Nanobody mutations at a helix and strand site on a KaiB domain

The site on this bacterial KaiB domain-containing protein poses a problem of mixed chemistry. A helix, neighbouring strands and nearby loops present small and aliphatic side chains among charged and polar ones. A binder has to cover the nonpolar surface without stranding the polar groups beside it.

Target sequence: MRSASNNHYTDNTEHVERYILYLFVAGATCRSADAIKNVTQICNDRLKNKYELKVIDIYQQPELARQEQIIAVPTLVKKLPVPLKRFIGDLSNIERIVASLV

Starting nanobody (VHH, 118 residues): EVQLQASGGGLVQPGGSLRLSCAASGINFYLYNFSWYRQAPGKQREVVATIPIGGSAKYQDSVEGRFTISRDMAKNTVYLQMNSLKPEDTAVYFCNARNFFDPGLEYWGQGTQVTVSS

Predicted structure:
């Protein structure tokens, strides 16, 4: 899906679809580390350089967690591409998560 | 005990390449952001590249396109690939681990000297 534009609406970006992912965790715990590990492995193995992942500690950014309606941690939210998807739990089932991301 | 072991420095001609390695032990690799800093003689230590947990690598403008930070999760090692080296890249290079959840908790490796000389 490549964007074509003229000089007035210049889009110099190559057509690279990117996943925008938020991972909500709670503090420096083994659960947080495991969630980060699992998501990082999924992103590197399946999405390569086609993603941006933002790790969010709900203790440091409680307003963002509330805005995103986070009710449990860890939670992975795929913001883009649409539709929005949420994955709650330890995020260890890589195949289920990858199947839902596509 | 936390240890960051930086290695891979040396003397190289302009236009050459080096790869720095930083082996981390004693920390949970998934809780830390990793950075490479450098300090040239008479100058302040400056950040060169950062690879955050979960995010894309970020670079100082002067090295972007020439340097690549990467990590190997299985080996608990962070790398800095330095290509197209210039004399102004001459410095002692340091790796740094900073806890994502508590940024005051950080660790430094000992430096490794990179010298780019014509």
């Amino acid at each position: 899906m490549r964007s074509a534009s003229n000089n007035h609406y210049t889009d110099n970006t190559e057509h690279v679809e990117r996943y925008i992912l938020y991972l909500f965790v709670a503090g420096a715990t083994c659960r947080s580390a495991d969630a980060i590990k699992n998501v990082t492995q999924i992103c590197n193995d399946r999405l390569k350089n086609k993603y941006e992942l933002k790790v969010i500690d709900i203790y440091q950014q409680p307003e963002l967690a509330r805005q995103e309606q986070i009710i449990a941690v860890p939670t992975l939210v795929k913001k883009l591409p649409v539709p929005l998807k949420r994955f709650i739990g330890d995020l260890s089932n890589i195949e289920r998560i990858v199947a839902s991301l596509v | 005990e936390v240890q960051l072991q930086a290695s891979g420095g040396g003397l190289v001609q302009p236009g050459g390449s080096l790869r720095l390695s930083c082996a981390a032990s004693g920390i949970n690799f998934y809780l830390y952001n990793f950075s490479w800093y450098r300090q040239a003689p008479g100058k302040q230590r400056e950040v060169v590249a950062t690879i955050p947990i979960g995010g894309s690598a970020k670079y100082q403008d002067s090295v972007e396109g020439r340097f690549t930070i990467s990590r190997d999760m299985a080996k608990n090692t962070v790398y800095l690939q330095m290509n197209s080296l210039k004399p102004e890249d001459t410095a002692v290079y340091f790796c740094n681990a900073r806890n994502f959840f508590d940024p005051g908790l950080e660790y430094w490796g000992q430096g490794t000297q990179v010298t780019v000389s014509s």

Residues are numbered sequentially along each chain, so nanobody positions do not follow an antibody numbering scheme. All structures and binding effects here are predicted by computation, and none has been measured in a laboratory.

At the start, the binder's CDR1 residues Y30 and L31 lie against the target helix. In CDR2, I53 touches target I36 and V55, and G54 shares a backbone hydrogen bond with target L53. In CDR3, F100 rests on target V55, while F101 meets target V25, G27, A28, I36 and D57. Every mutation is made in the binder and compared with the baseline, the best design so far.

Trial 1. N28G, S56T, F100L and F101W together are predicted to be severely damaging. Binder N28 and S56 only graze target A33 and E52, whereas the phenylalanines make substantial nonpolar contacts. The variant has no reliable pose. Changing the rings is a plausible cause, but the mutations cannot be separated here.

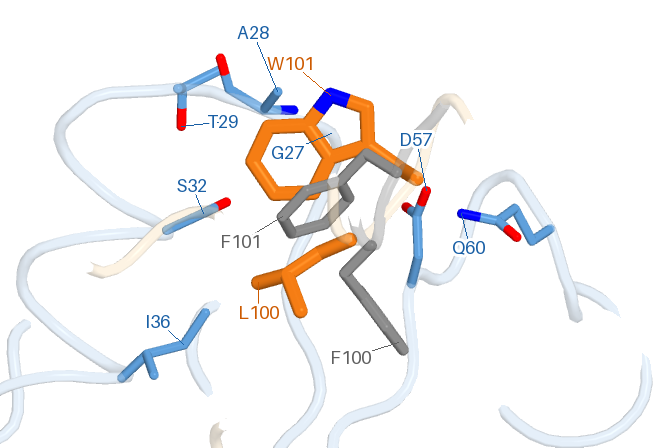
F101W and F100L, laid onto the earlier pose, near target A28, I36 and D57, with old side chains gray, new ones orange and target residues blue. Throughout, dashed lines are the polar contacts of just the one model drawn; the description keeps to bonds found in a majority of the models.

Trial 2. F100V underperforms in silico. The binder's phenylalanine lies on target V55, but valine keeps no steady contact, probably because it is too short. The pose shifts: binder F101 picks up target V55 and leaves G27, while binder I53 loses its contact with that same valine.

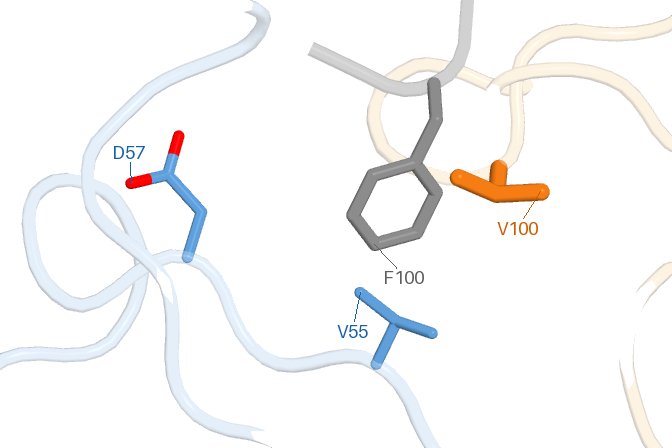
F100V beside target V55 and D57.

Trial 3. With N28V, Y30M, L31F and F100W, predicted affinity decreases sharply. In the baseline, binder Y30 spans target A33, I36 and K37, L31 touches A33, and F100 covers V55. The replacements are all hydrophobic, yet no dependable complex emerges, which suggests that nonpolar character is insufficient without a matching shape.

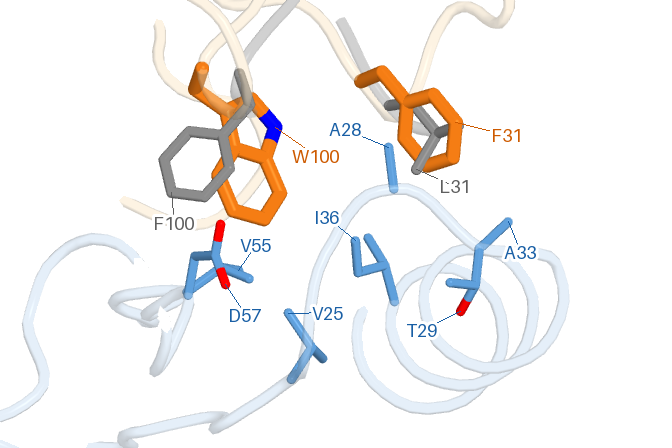
L31F and F100W near target A28, A33, I36 and V55.

Trial 4. L31S with F100W is predicted to bind far worse. Serine removes most of the nonpolar side chain facing target A33, and tryptophan puts a larger ring system where phenylalanine meets target V55. Either could be responsible, and the pose is too uncertain to tell.

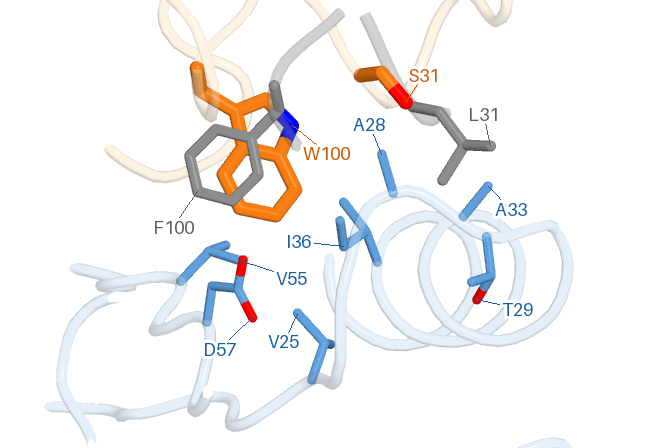
F100W and L31S near target A33, I36 and V55.

Trial 5. Y30K with S56N is expected to hurt. The nanobody takes a different pose, in which binder K30 only brushes target A28 and N56 has no lasting contact. The tyrosine's packing along target A33, I36 and K37 is gone. A flexible cation is probably a poor substitute for a ring next to the target's own lysine, though neither mutation is tested alone.

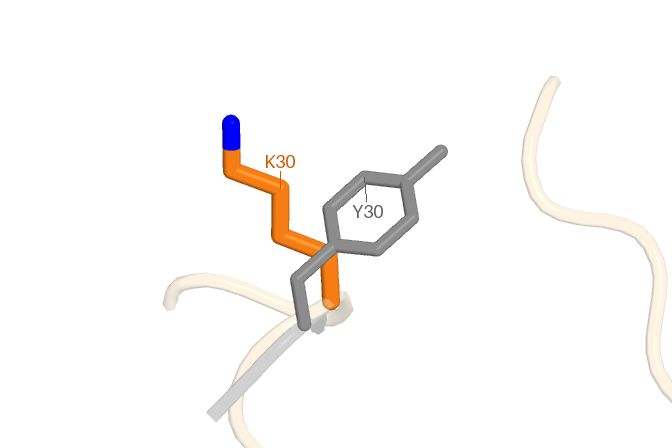
Y30K, with the old binder laid onto the new pose and no target residue near enough to draw.

Trial 6. L31Y leaves predicted affinity about the same. Like leucine, the binder's tyrosine touches target A33, and in a shifted pose it also reaches A28 and hydrogen bonds to the backbone of T29. The position evidently has room for a ring, but the added contacts bring no clear gain, and L31 stays.

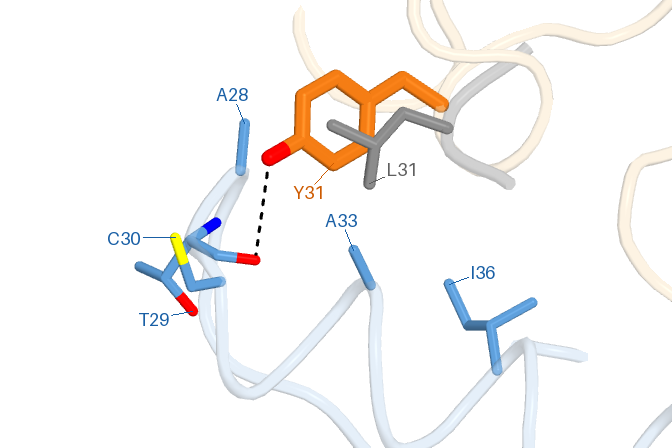
L31Y near target A28, T29 and A33.

Trial 7. F101W alone is predicted to be severely damaging. Binder F101 nestles among target V25, G27, A28, I36 and D57, with its backbone hydrogen bonded to Q60. With tryptophan, no trustworthy pose is found. The likely explanation is a close fit that cannot take the larger indole, and this mutation could by itself account for trial 1.

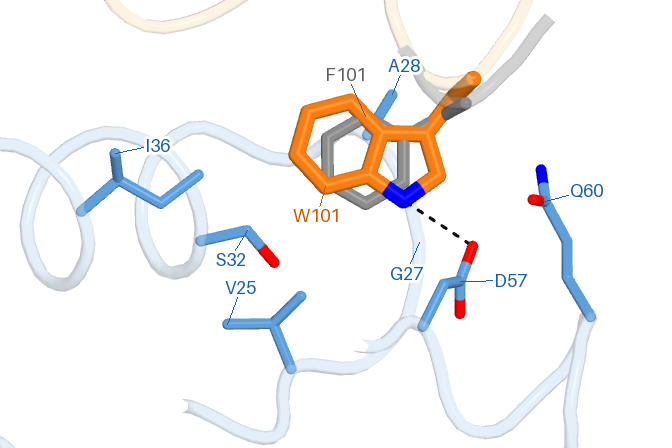
F101W among target V25, G27, A28, I36 and D57.

Trial 8. The combination of I53V, G55H, F100Y and F101M underperforms badly in silico. It shortens the binder side chain lying on target I36 and V55, adds bulk where a glycine skims target L53, gives F100 a hydroxyl and removes the ring of F101. With no settled pose, the loss cannot be assigned to any one of these.

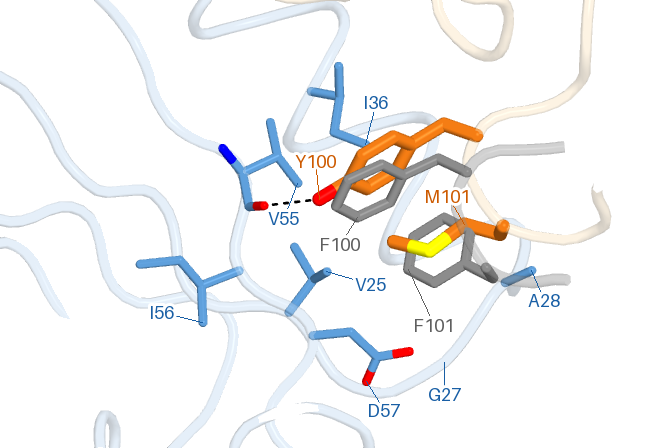
F101M and F100Y near target V25, I36, V55 and D57.

Trial 9. Y30M, G54S, S56E and F100G are expected to hurt greatly, and the model cannot place the variant with any certainty. The binder gives up the rings that cover the target helix and V55. Serine may also restrict the turn where binder G54 bonds to target L53, and the new glutamate could be repelled by target E52.

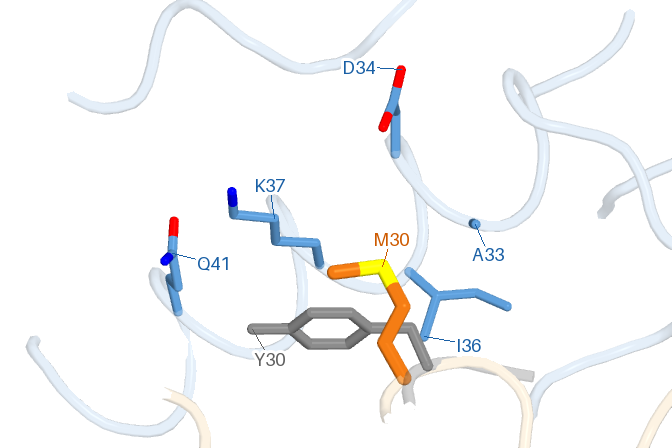
Y30M, laid onto the earlier pose, near target A33, I36 and K37.

Trial 10. Predicted affinity decreases steeply with L31W, G54I, F100Y and F101K. Bulky residues replace the binder's leucine at target A33 and its glycine at target L53, while both CDR3 phenylalanines become more polar. No credible binding mode remains. Burying lysine near target V25 and I36 would be costly even with D57 nearby, but its share is unknown.

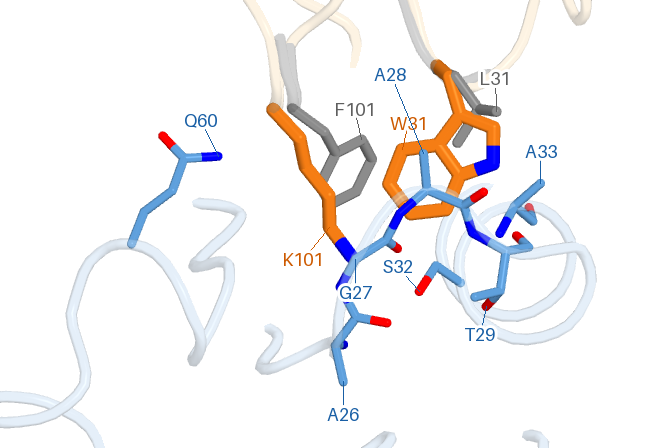
F101K and L31W, laid onto the earlier pose, near target G27, A28 and A33.

Trial 11. A variant carrying Y30Q, S56P, F100W and F101Y is predicted to bind much worse. Glutamine replaces the binder's ring on the target helix, proline constrains CDR2 near target E52, and both CDR3 rings grow. The pose is again unresolved, so keeping positions 100 and 101 aromatic is not enough in this combination.

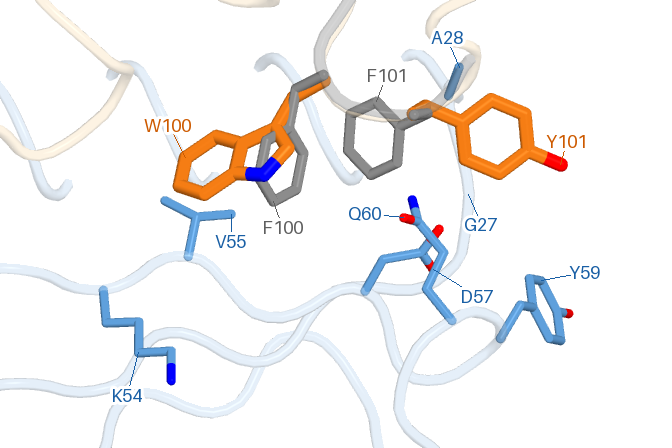
F101Y and F100W, laid onto the earlier pose, near target A28, V55, D57 and Q60.

Trial 12. L31M outperforms the baseline in silico. The binder's methionine keeps leucine's contact with target A33 and extends to A28. As the pose shifts, binder Y30 trades target A33 for T40, and F101 gains target S32. Tyrosine also reaches A28 without benefit, so the gain may owe more to this resettling than to reach. L31M is carried forward.

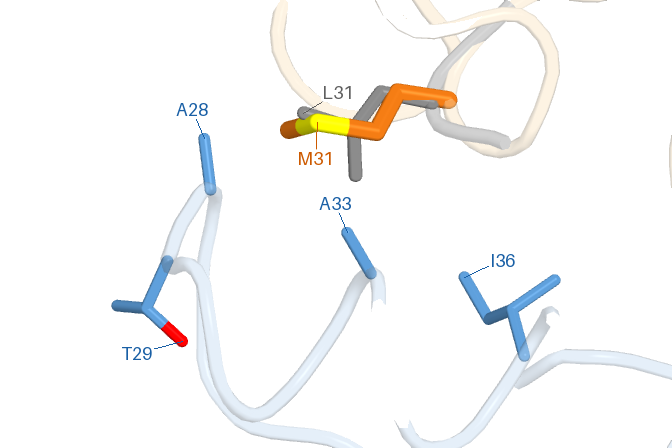
L31M near target A28, T29, A33 and I36.

Trial 13. Y30F, S56N, K58N and D102N are together predicted to be advantageous. Binder F30 keeps the tyrosine's contacts with target I36 and K37 and exchanges T40 for A33. Where serine only grazes target E52, binder N56 hydrogen bonds to the backbone of target Y51 and L53, a natural role for an amide at a strand edge. It makes no such bonds in trial 5, so they appear to depend on the pose. Binder positions 58 and 102 have no steady contact before or after. The pose shifts, bringing binder M31 against target T29 and framework M73 against target T40. No mutation can be credited alone, and all four enter the baseline.

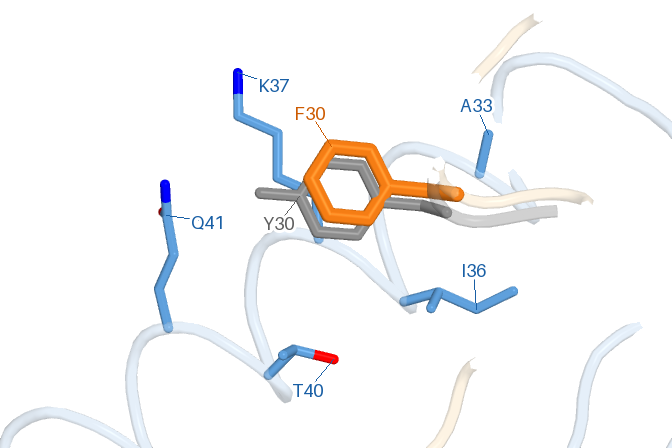
Y30F beside target A33, I36, K37 and T40.

Trial 14. F30H is predicted to bind worse. The binder's histidine retains target K37 but loses A33 and I36, probably because a smaller, polar ring covers these nonpolar residues poorly. Elsewhere, binder M31 leaves target T29 and F101 leaves target S32. F30 is kept.

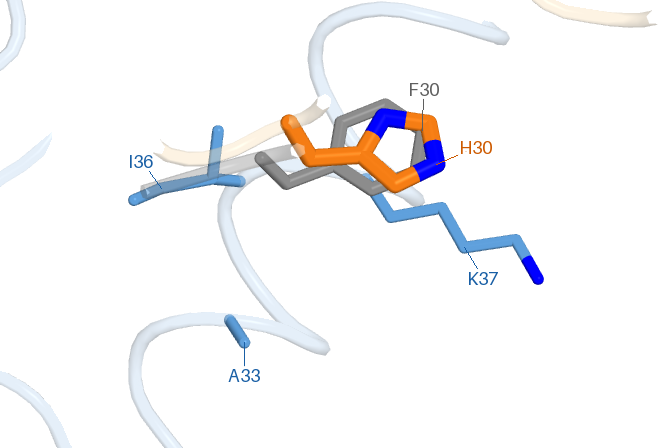
F30H beside target A33, I36 and K37.

Trial 15. F100V with P103N is expected to be highly damaging. In this baseline, binder F100 lies against target V55 and D57, and its backbone hydrogen bonds to Q60. Binder P103 has no steady target contact but may hold CDR3 in shape. The variant has no reliable pose, and the loss exceeds that in trial 2, perhaps because of the missing proline or the changed baseline.

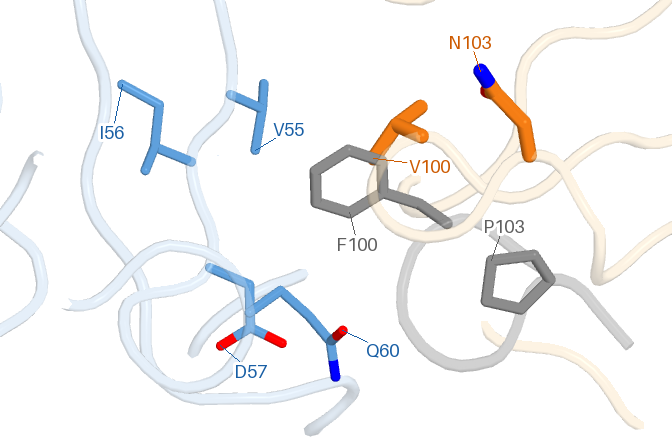
F100V and P103N with target V55, I56, D57 and Q60.

Trial 16. With M31V and A57T, predicted affinity increases. Binder V31 keeps only target A33, giving up methionine's contacts with A28 and T29, while binder F30 moves from target I36 to T40. Neither alanine nor threonine at binder position 57 contacts the target steadily. The contacts do not explain the gain, and the mutations' shares are unknown. Both are retained.

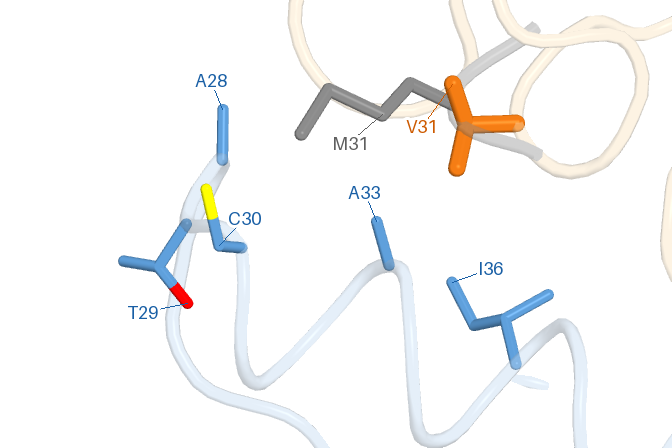
M31V near target A28, T29 and A33.

The best design overall comes from trial 16. It differs from the start by Y30F, L31V, S56N, A57T, K58N and D102N, has a confidently modelled interface, and is predicted to bind far better.

Final nanobody: EVQLQASGGGLVQPGGSLRLSCAASGINFFVYNFSWYRQAPGKQREVVATIPIGGNTNYQDSVEGRFTISRDMAKNTVYLQMNSLKPEDTAVYFCNARNFFNPGLEYWGQGTQVTVSS

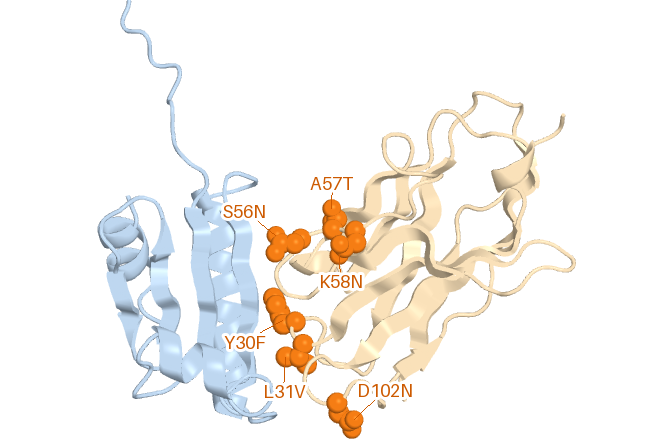
The whole final complex, with the target pale blue, the binder pale orange and side chains that differ from the start as orange spheres.

The predictions favor phenylalanine at both binder positions 100 and 101. In the final model, F101 sits among target V25, G27, A28, S32, I36 and D57, while F100 covers V55 and D57 and bonds through its backbone to Q60. Every variant that changes either ring underperforms, with the clearest evidence against valine at 100 and tryptophan at 101.

Along the helix, the predictions favor a largely nonpolar ring at binder position 30, where phenylalanine ends up against target K37, T40 and Q41, with framework M73 also on T40. Histidine there is disfavored, as is the variant carrying lysine. Binder position 31 is more forgiving, accepting several hydrophobic shapes against target A33, with valine in the best design.

At the strands, the favored arrangement has aliphatic binder I53 on target I36 and V55, and the amide of binder N56 bonded to the backbone of target L53. Binder G54 and P103 change only within strongly disfavored combinations, so keeping them is prudent, although their individual roles remain untested.